User: What is the target, and where is its site?

Advisor: It is the flagellar protein FliS from Citricoccus. The site is a mostly helical surface with a few loop residues.

User: Here is the target sequence: MLGTTQRNPIEEMRRRELMTATPAQLTVKLFQRLILDLHRAATDLQQGQTTTASGHLIHAQSILSELDGTLDVNAWAGAADLKSVYAFCLQTISAANQNSDANAVLSAIELLTPVSEAFEQAAKTA

And the starting minibinder: MVKKLSPKEAAEVVRNGSAEEAVRAIRSMMEKGELGSFAQLLRALVRSGEISEEEAREIMRAFVRRVARRR

Modelled complex:
């Protein structure tokens, strides 16, 4: 096997971005991983790979729970509504896992994508 | 207590959601230097596998220095 000590230019850029990251940028990274997990789960469910999909869905639920925990319901007028969307998505993802329902996973992606885009906008203006 | 939403209600909240309000709230949290929320985000990134524990400590130190400089 080739050596493992070589530096990766992409990894160096990632590290620099993390070292200067704002709370908004960290939140974006969590959303990006959450949506990735959901896409992987939806694909796995469509292919009948329910055990692999379940792992991705459980990981997605964990990330969404962390996002919910970082959001203060009193932070602004819309925060309670956003927490309600998170709660709905958590329930939807949990039910999709139990029922192996790829379409429910895709619906959660559709709801979370505009939220992720809002945080991306915030991160750009920070 | 968070309101339970139907699928239609969830879609309406997202469509009518105030991305601008979310952006302002995030900026306000950054200006206040709220270390608790930043620490929670770092823990989430570690649990998600996006960063290592060591990276999280380095990021936190850099963030604390930036907040201390602002005072």
């Amino acid at each position: 096997m080739l050596g493992t000590t070589q530096r990766n230019p992409i990894e160096e850029m990632r590290r620099r971005e993390l070292m200067t990251a704002t709370p908004a940028q960290l939140t974006v990274k969590l959303f990006q991983r959450l949506i990735l997990d959901l896409h992987r789960a939806a694909t796995d469910l469509q292919q009948g790979q329910t055990t692999t999909a379940s792992g991705h869905l459980i990981h997605a639920q964990s990330i969404l729970s962390e996002l919910d925990g970082t959001l203060d319901v009193n932070a602004w007028a819309g925060a309670a509504d956003l927490k309600s969307v998170y709660a709905f998505c958590l329930q939807t993802i949990s039910a999709a896992n139990q029922n192996s329902d790829a379409n429910a996973v895709l619906s959660a992606i559709e709801l979370l994508t505009p939220v992720s885009e809002a945080f991306e906008q915030a991160a750009k203006t920070a | 207590m968070v309101k339970k939403l139907s699928p239609k209600e969830a879609a309406e909240v997202v469509r009518n959601g105030s991305a601008e309000e979310a952006v302002r709230a995030i900026r306000s949290m950054m200006e206040k230097g709220e270390l608790g929320s930043f620490a929670q985000l770092l823990r989430a990134l570690v649990r998600s596998g996006e960063i290592s524990e060591e990276e999280a400590r380095e990021i936190m130190r850099a963030f604390v220095r930036r907040v201390a400089r602002r005072r």

How far can I trust the comparisons?

Advisor: Structures and binding effects alike are computed, not measured, and may be mistaken.

User: What does changing the binder's serine 28 to glutamate do?

Advisor: Predicted affinity is about the same, so the start remains the working design. The starting binder cannot be placed reliably, and its new Glu28, in helix 2, finds no steady partner.

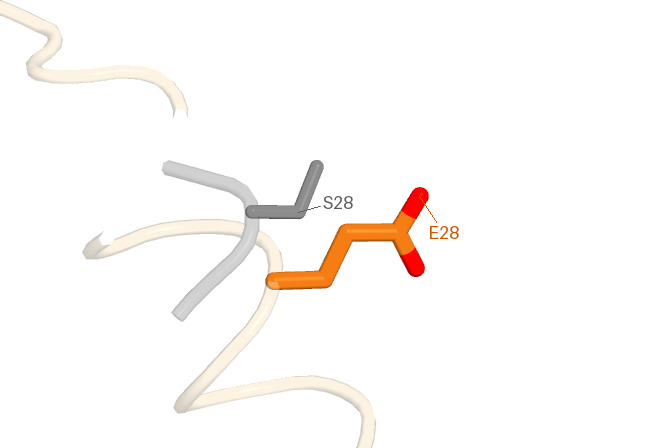
Serine 28 to glutamate, with no target residue near enough to draw; close-ups show old side chains gray, new ones orange and target residues blue. Here and below, any dashes link polar atoms that lie close in one sampled model; some don't hold up in repeat predictions, and the text doesn't count them.

User: And alanine 22 to glycine?

Advisor: The modelled interaction gets stronger, and this mutant becomes the working design. Gly22, in binder helix 2, only grazes target Trp76 and Phe119, which hardly explains the gain.

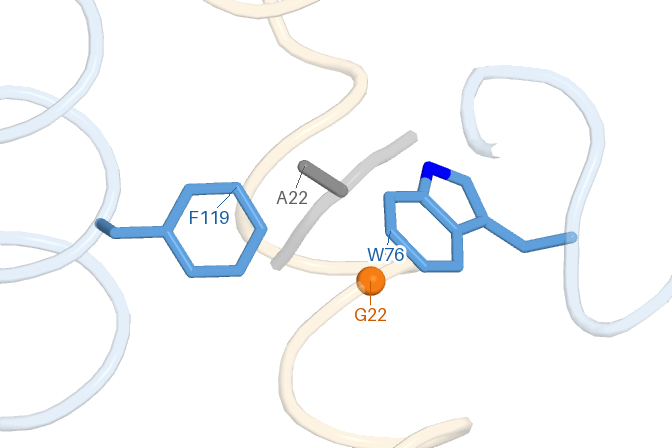
Alanine 22 to glycine, beside target Trp76 and Phe119.

User: What about glycine 22 to alanine, serine 37 to leucine, alanine 44 to isoleucine and serine 52 to aspartate together?

Advisor: Predicted affinity is higher, and all four carry forward. The binder shifts, and in its helix 3, Leu37 rests against target Pro23 and Thr70, where serine merely brushed Thr70. Binder Ile44 retains target Leu30 and Glu66, while binder Ala22 and Asp52 lack steady contacts. Added nonpolar bulk may help, but no substitution is isolated.

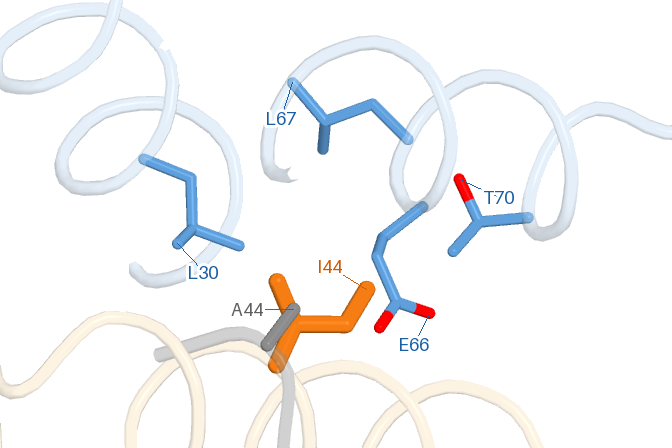
Alanine 44 to isoleucine, with target Leu30, Glu66, Leu67 and Thr70.

User: Valine 23 to glutamine?

Advisor: The modelled interaction gets far weaker. Valine, in binder helix 2, lies against target Ala118, Gln121 and Ala122; with glutamine, the binder has no reliable placement. A longer, polar side chain probably fits poorly, and valine stays.

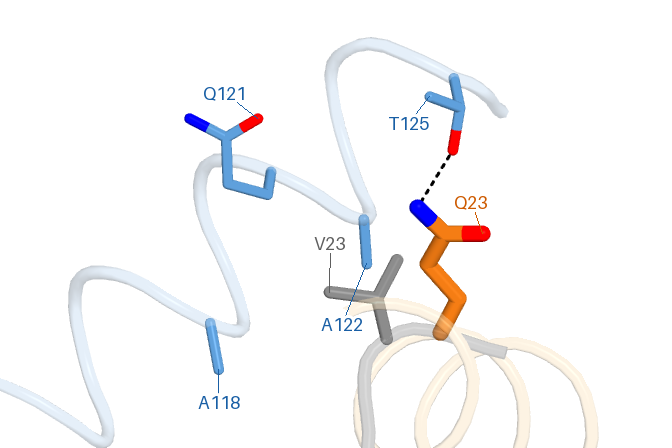
Valine 23 to glutamine, near target Ala118, Gln121 and Ala122.

User: How does arginine 66 to proline fare?

Advisor: Predicted affinity is far lower, so arginine stays. From binder helix 4, it hydrogen-bonds to the backbone of target Met19 and Ala21 and touches Thr20. Proline cannot donate those bonds and may distort the helix, perhaps explaining why no dependable pose emerges.

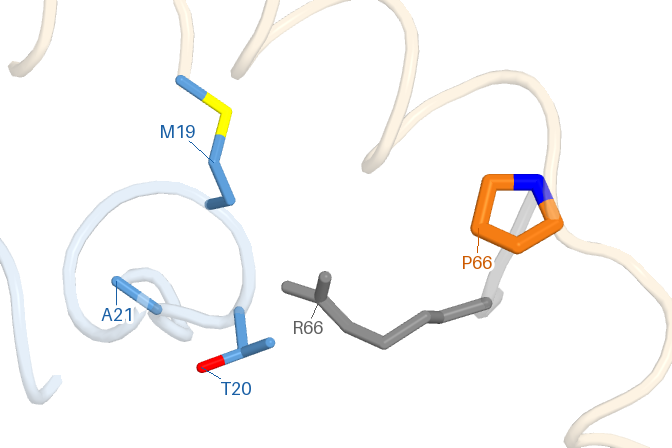
Arginine 66 to proline, beside target Met19, Thr20 and Ala21.

User: Lysine 3 to alanine?

Advisor: This weakens the modelled interaction and is dropped. The binder loop loses its backbone hydrogen bond to target Ser84. Alanine has the same backbone, so the effect is presumably indirect.

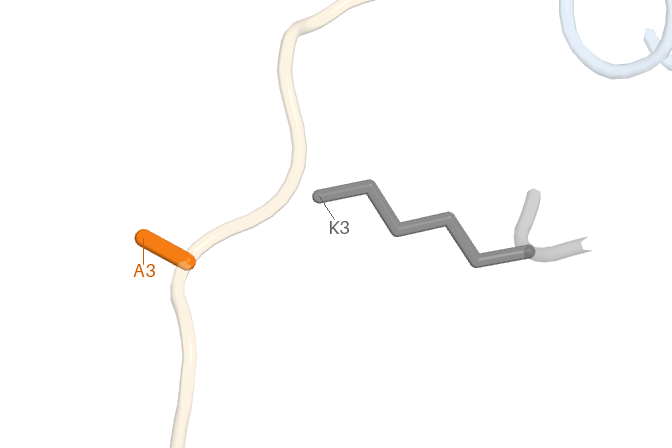
Lysine 3 to alanine, with the old binder overlaid on the new pose and no target residue in drawing range.

User: What happens with glycine 17 to phenylalanine?

Advisor: Predicted affinity is far higher, making this the working design. A binder loop position with no steady contact now nestles against target Leu82, Val115, Ala118 and Phe119. The ring plausibly shields this hydrophobic patch from water. Binder Glu21 also gains a hydrogen bond to target Trp76.

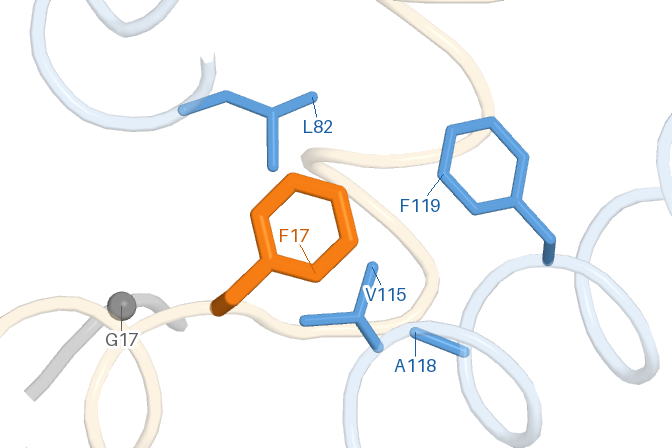
Glycine 17 to phenylalanine, with target Leu82, Val115, Ala118 and Phe119.

User: And isoleucine 59 to leucine?

Advisor: The modelled interaction gets stronger, and leucine is kept. This binder helix 4 residue trades target Leu18 for Arg15 while retaining Met19. Its different branching may fit better, though contacts also rearrange around target Pro23.

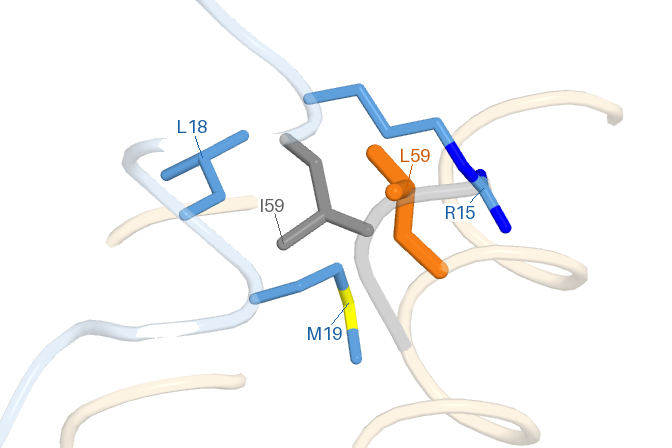
Isoleucine 59 to leucine, overlaid on the new pose near target Arg15, Leu18 and Met19.

User: Phenylalanine 17 to histidine?

Advisor: Predicted affinity is much lower, so phenylalanine remains. Histidine keeps target Leu82 but loses Val115, Ala118 and Phe119, suggesting that a smaller, polar ring cannot serve this patch.

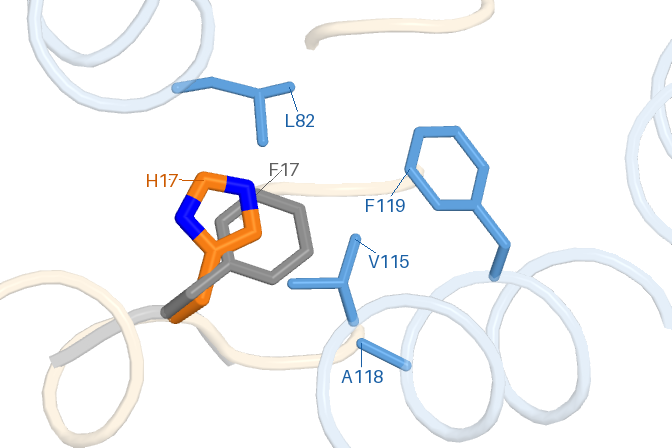
Phenylalanine 17 to histidine, with target Leu82, Val115, Ala118 and Phe119.

User: What about leucine 41 to methionine?

Advisor: The modelled interaction is essentially unchanged, and leucine stays. This binder helix 3 position exchanges target Leu18 for Lys29 and Leu30, apparently an even trade.

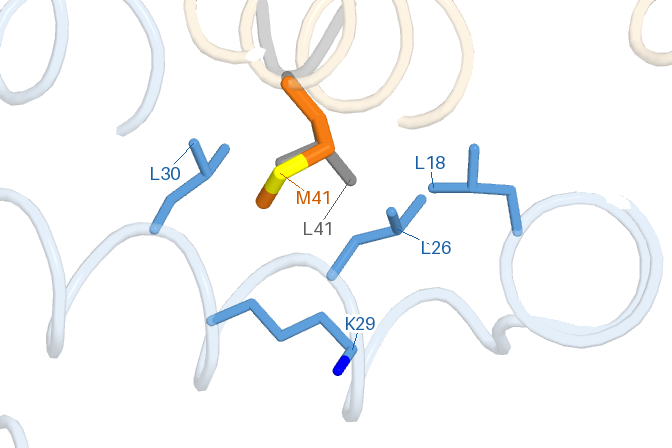
Leucine 41 to methionine, among target Leu18, Leu26, Lys29 and Leu30.

User: Alanine 62 to arginine?

Advisor: Predicted affinity holds about level, so alanine stays. Both residues touch target Met19 from binder helix 4. Arginine also approaches the like-charged target Arg15, which may cancel any benefit of its length.

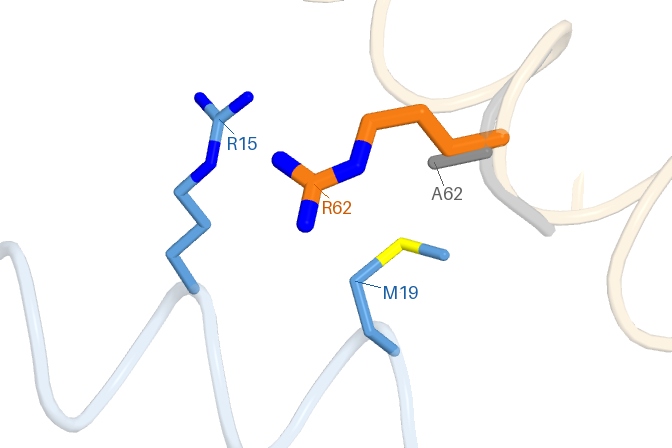
Alanine 62 to arginine, beside target Arg15 and Met19.

User: And arginine 47 to aspartate?

Advisor: The modelled interaction gets much weaker, so arginine is retained. It leans on target His59 from binder helix 3, whereas aspartate scarcely reaches it. Lost length, reversed charge and shifted contacts at binder Leu37 could all contribute.

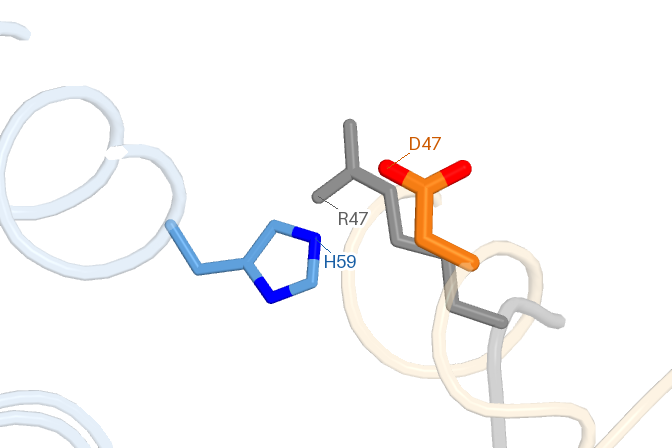
Arginine 47 to aspartate, near target His59.

User: Phenylalanine 63 to valine?

Advisor: There is little change in predicted affinity, and the working design stands. In binder helix 4, phenylalanine rests on target Met19, while valine just skims Leu18 and Met19. The ring seems dispensable.

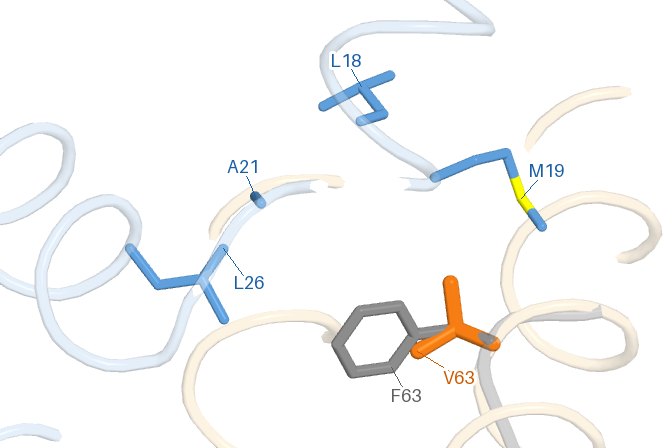
Phenylalanine 63 to valine, with target Leu18, Met19, Ala21 and Leu26.

User: How about combining phenylalanine 17 to leucine, glutamine 40 to lysine, isoleucine 44 to alanine and leucine 59 to isoleucine?

Advisor: Predicted affinity is lower, and none is kept. Binder Leu17 holds target Val115 and Ala118 but loses Leu82 and Phe119. Binder Lys40 abandons glutamine's contacts, including a hydrogen bond to target Ser62, for Thr70 and the Gly69 backbone. Binder Ala44 trades target Arg33 and Ile63 for Leu30 and Glu66, and binder Ile59 returns to target Leu18. Their individual effects cannot be separated.

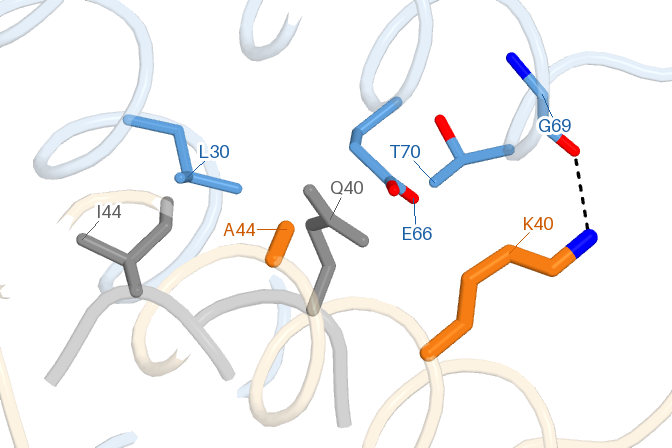
Glutamine 40 to lysine and isoleucine 44 to alanine, overlaid on the new pose near target Leu30, Glu66, Gly69 and Thr70.

User: Leucine 59 to lysine?

Advisor: This mutant's modelled interaction is far weaker, so leucine stays. Lysine hydrogen-bonds to the target's Leu18 backbone but gives up packing against Arg15 and Met19. A positive charge probably suits that nonpolar, arginine-flanked surface poorly.

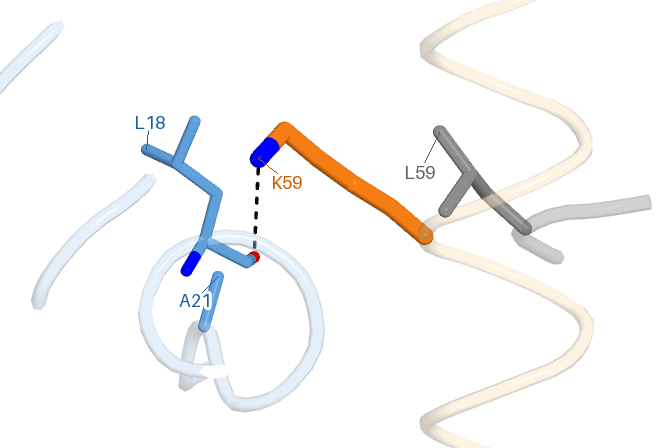
Leucine 59 to lysine, overlaid on the new pose near target Leu18 and Ala21.

User: What does glutamine 40 to glycine do?

Advisor: It lowers predicted affinity sharply and is discarded. Glutamine fits against target Leu30, Ile63 and Glu66 and hydrogen-bonds to Ser62; glycine only brushes Glu66. Its flexibility may also loosen binder helix 3.

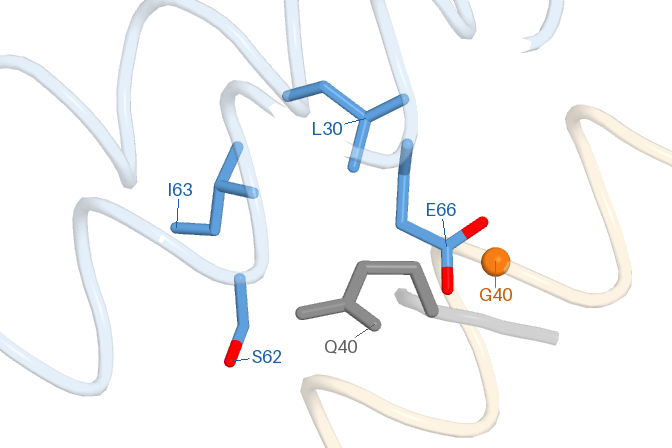
Glutamine 40 to glycine, with target Leu30, Ser62, Ile63 and Glu66.

User: And glutamate 34 to leucine, leucine 37 to phenylalanine, arginine 47 to glutamate and arginine 66 to asparagine together?

Advisor: The modelled interaction gets far weaker, and the set is dropped. Binder Leu34 adds target Leu26 to Pro23, binder Phe37 keeps leucine's partners, and binder Glu47 gains a hydrogen bond to target His59. Binder Asn66, however, loses the target's Met19 backbone bond and Thr20 contact. That loss may matter, but it is not isolated here.

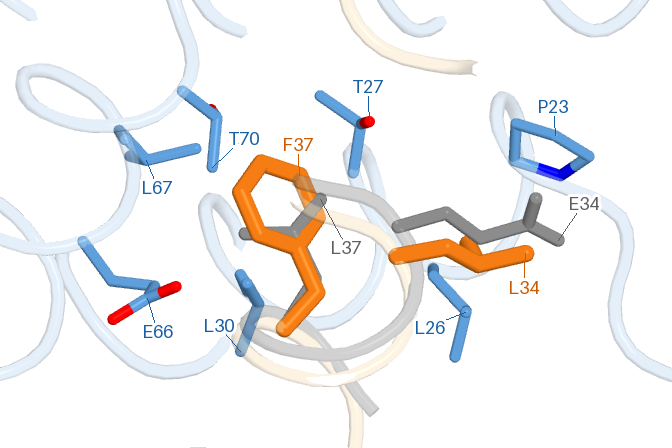
Leucine 37 to phenylalanine and glutamate 34 to leucine, near target Pro23, Leu26, Leu30 and Thr70.

User: What about arginine 24 to tryptophan, glycine 33 to leucine, glutamate 34 to leucine and phenylalanine 63 to tryptophan?

Advisor: Predicted affinity is far lower, so none carries forward. Binder Trp24 and Leu34 still meet target Trp76 and Pro23, respectively. Binder Leu33 firms up a faint contact with target Thr70, and binder Trp63 adds target Leu26 to Met19. Some neighbouring packing is lost, but the contacts do not clearly explain so large a drop.

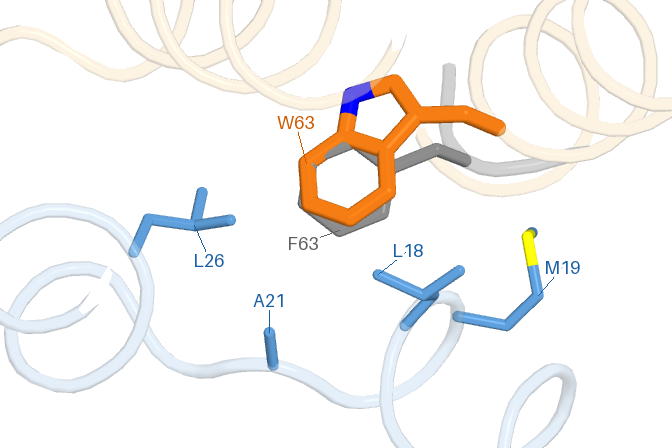
Phenylalanine 63 to tryptophan, with target Leu18, Met19, Ala21 and Leu26.

User: Which design comes out best overall?

Advisor: The one carrying glycine 17 to phenylalanine, serine 37 to leucine, alanine 44 to isoleucine, serine 52 to aspartate and isoleucine 59 to leucine. Its predicted affinity is far higher than the start's, and its interface is confidently modelled.

Its sequence is: MVKKLSPKEAAEVVRNFSAEEAVRAIRSMMEKGELGLFAQLLRILVRSGEIDEEEARELMRAFVRRVARRR

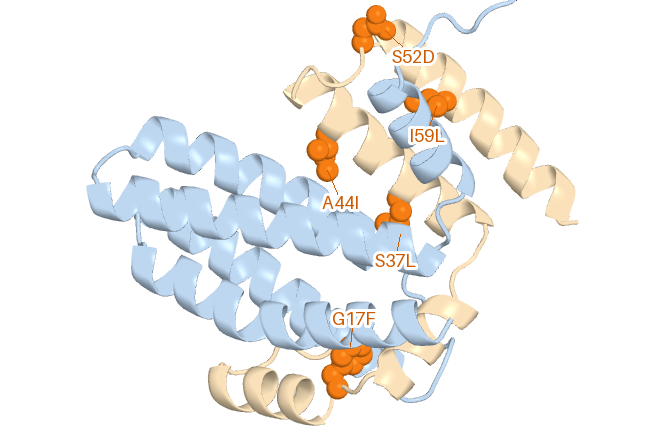
The final complex, with the target pale blue, the binder pale orange and side chains differing from the start as orange spheres.

User: What does this target want from a binder?

Advisor: The predictions favor a large hydrophobic ring at binder position 17, against target Leu82, Val115, Ala118 and Phe119. They also favor compact valine at binder position 23, beside target Ala122, and leucine at 59, against target Arg15 and Met19. The binder's aliphatic Leu37 and Ile44 supply helix 3 packing, though their benefit appears only within a group.

Among polar binder residues, the predictions favor Gln40 for packing and bonding to target Ser62, Arg47 for reaching target His59, and Arg66 for bonding to the target's Met19 backbone, along with keeping binder Lys3. They disfavor the polar replacements at binder positions 17, 23 and 59, glycine at 40, aspartate at 47 and proline at 66. Extra bulk alone does not reliably raise predicted affinity; its clearest benefit comes where it covers an exposed hydrophobic patch.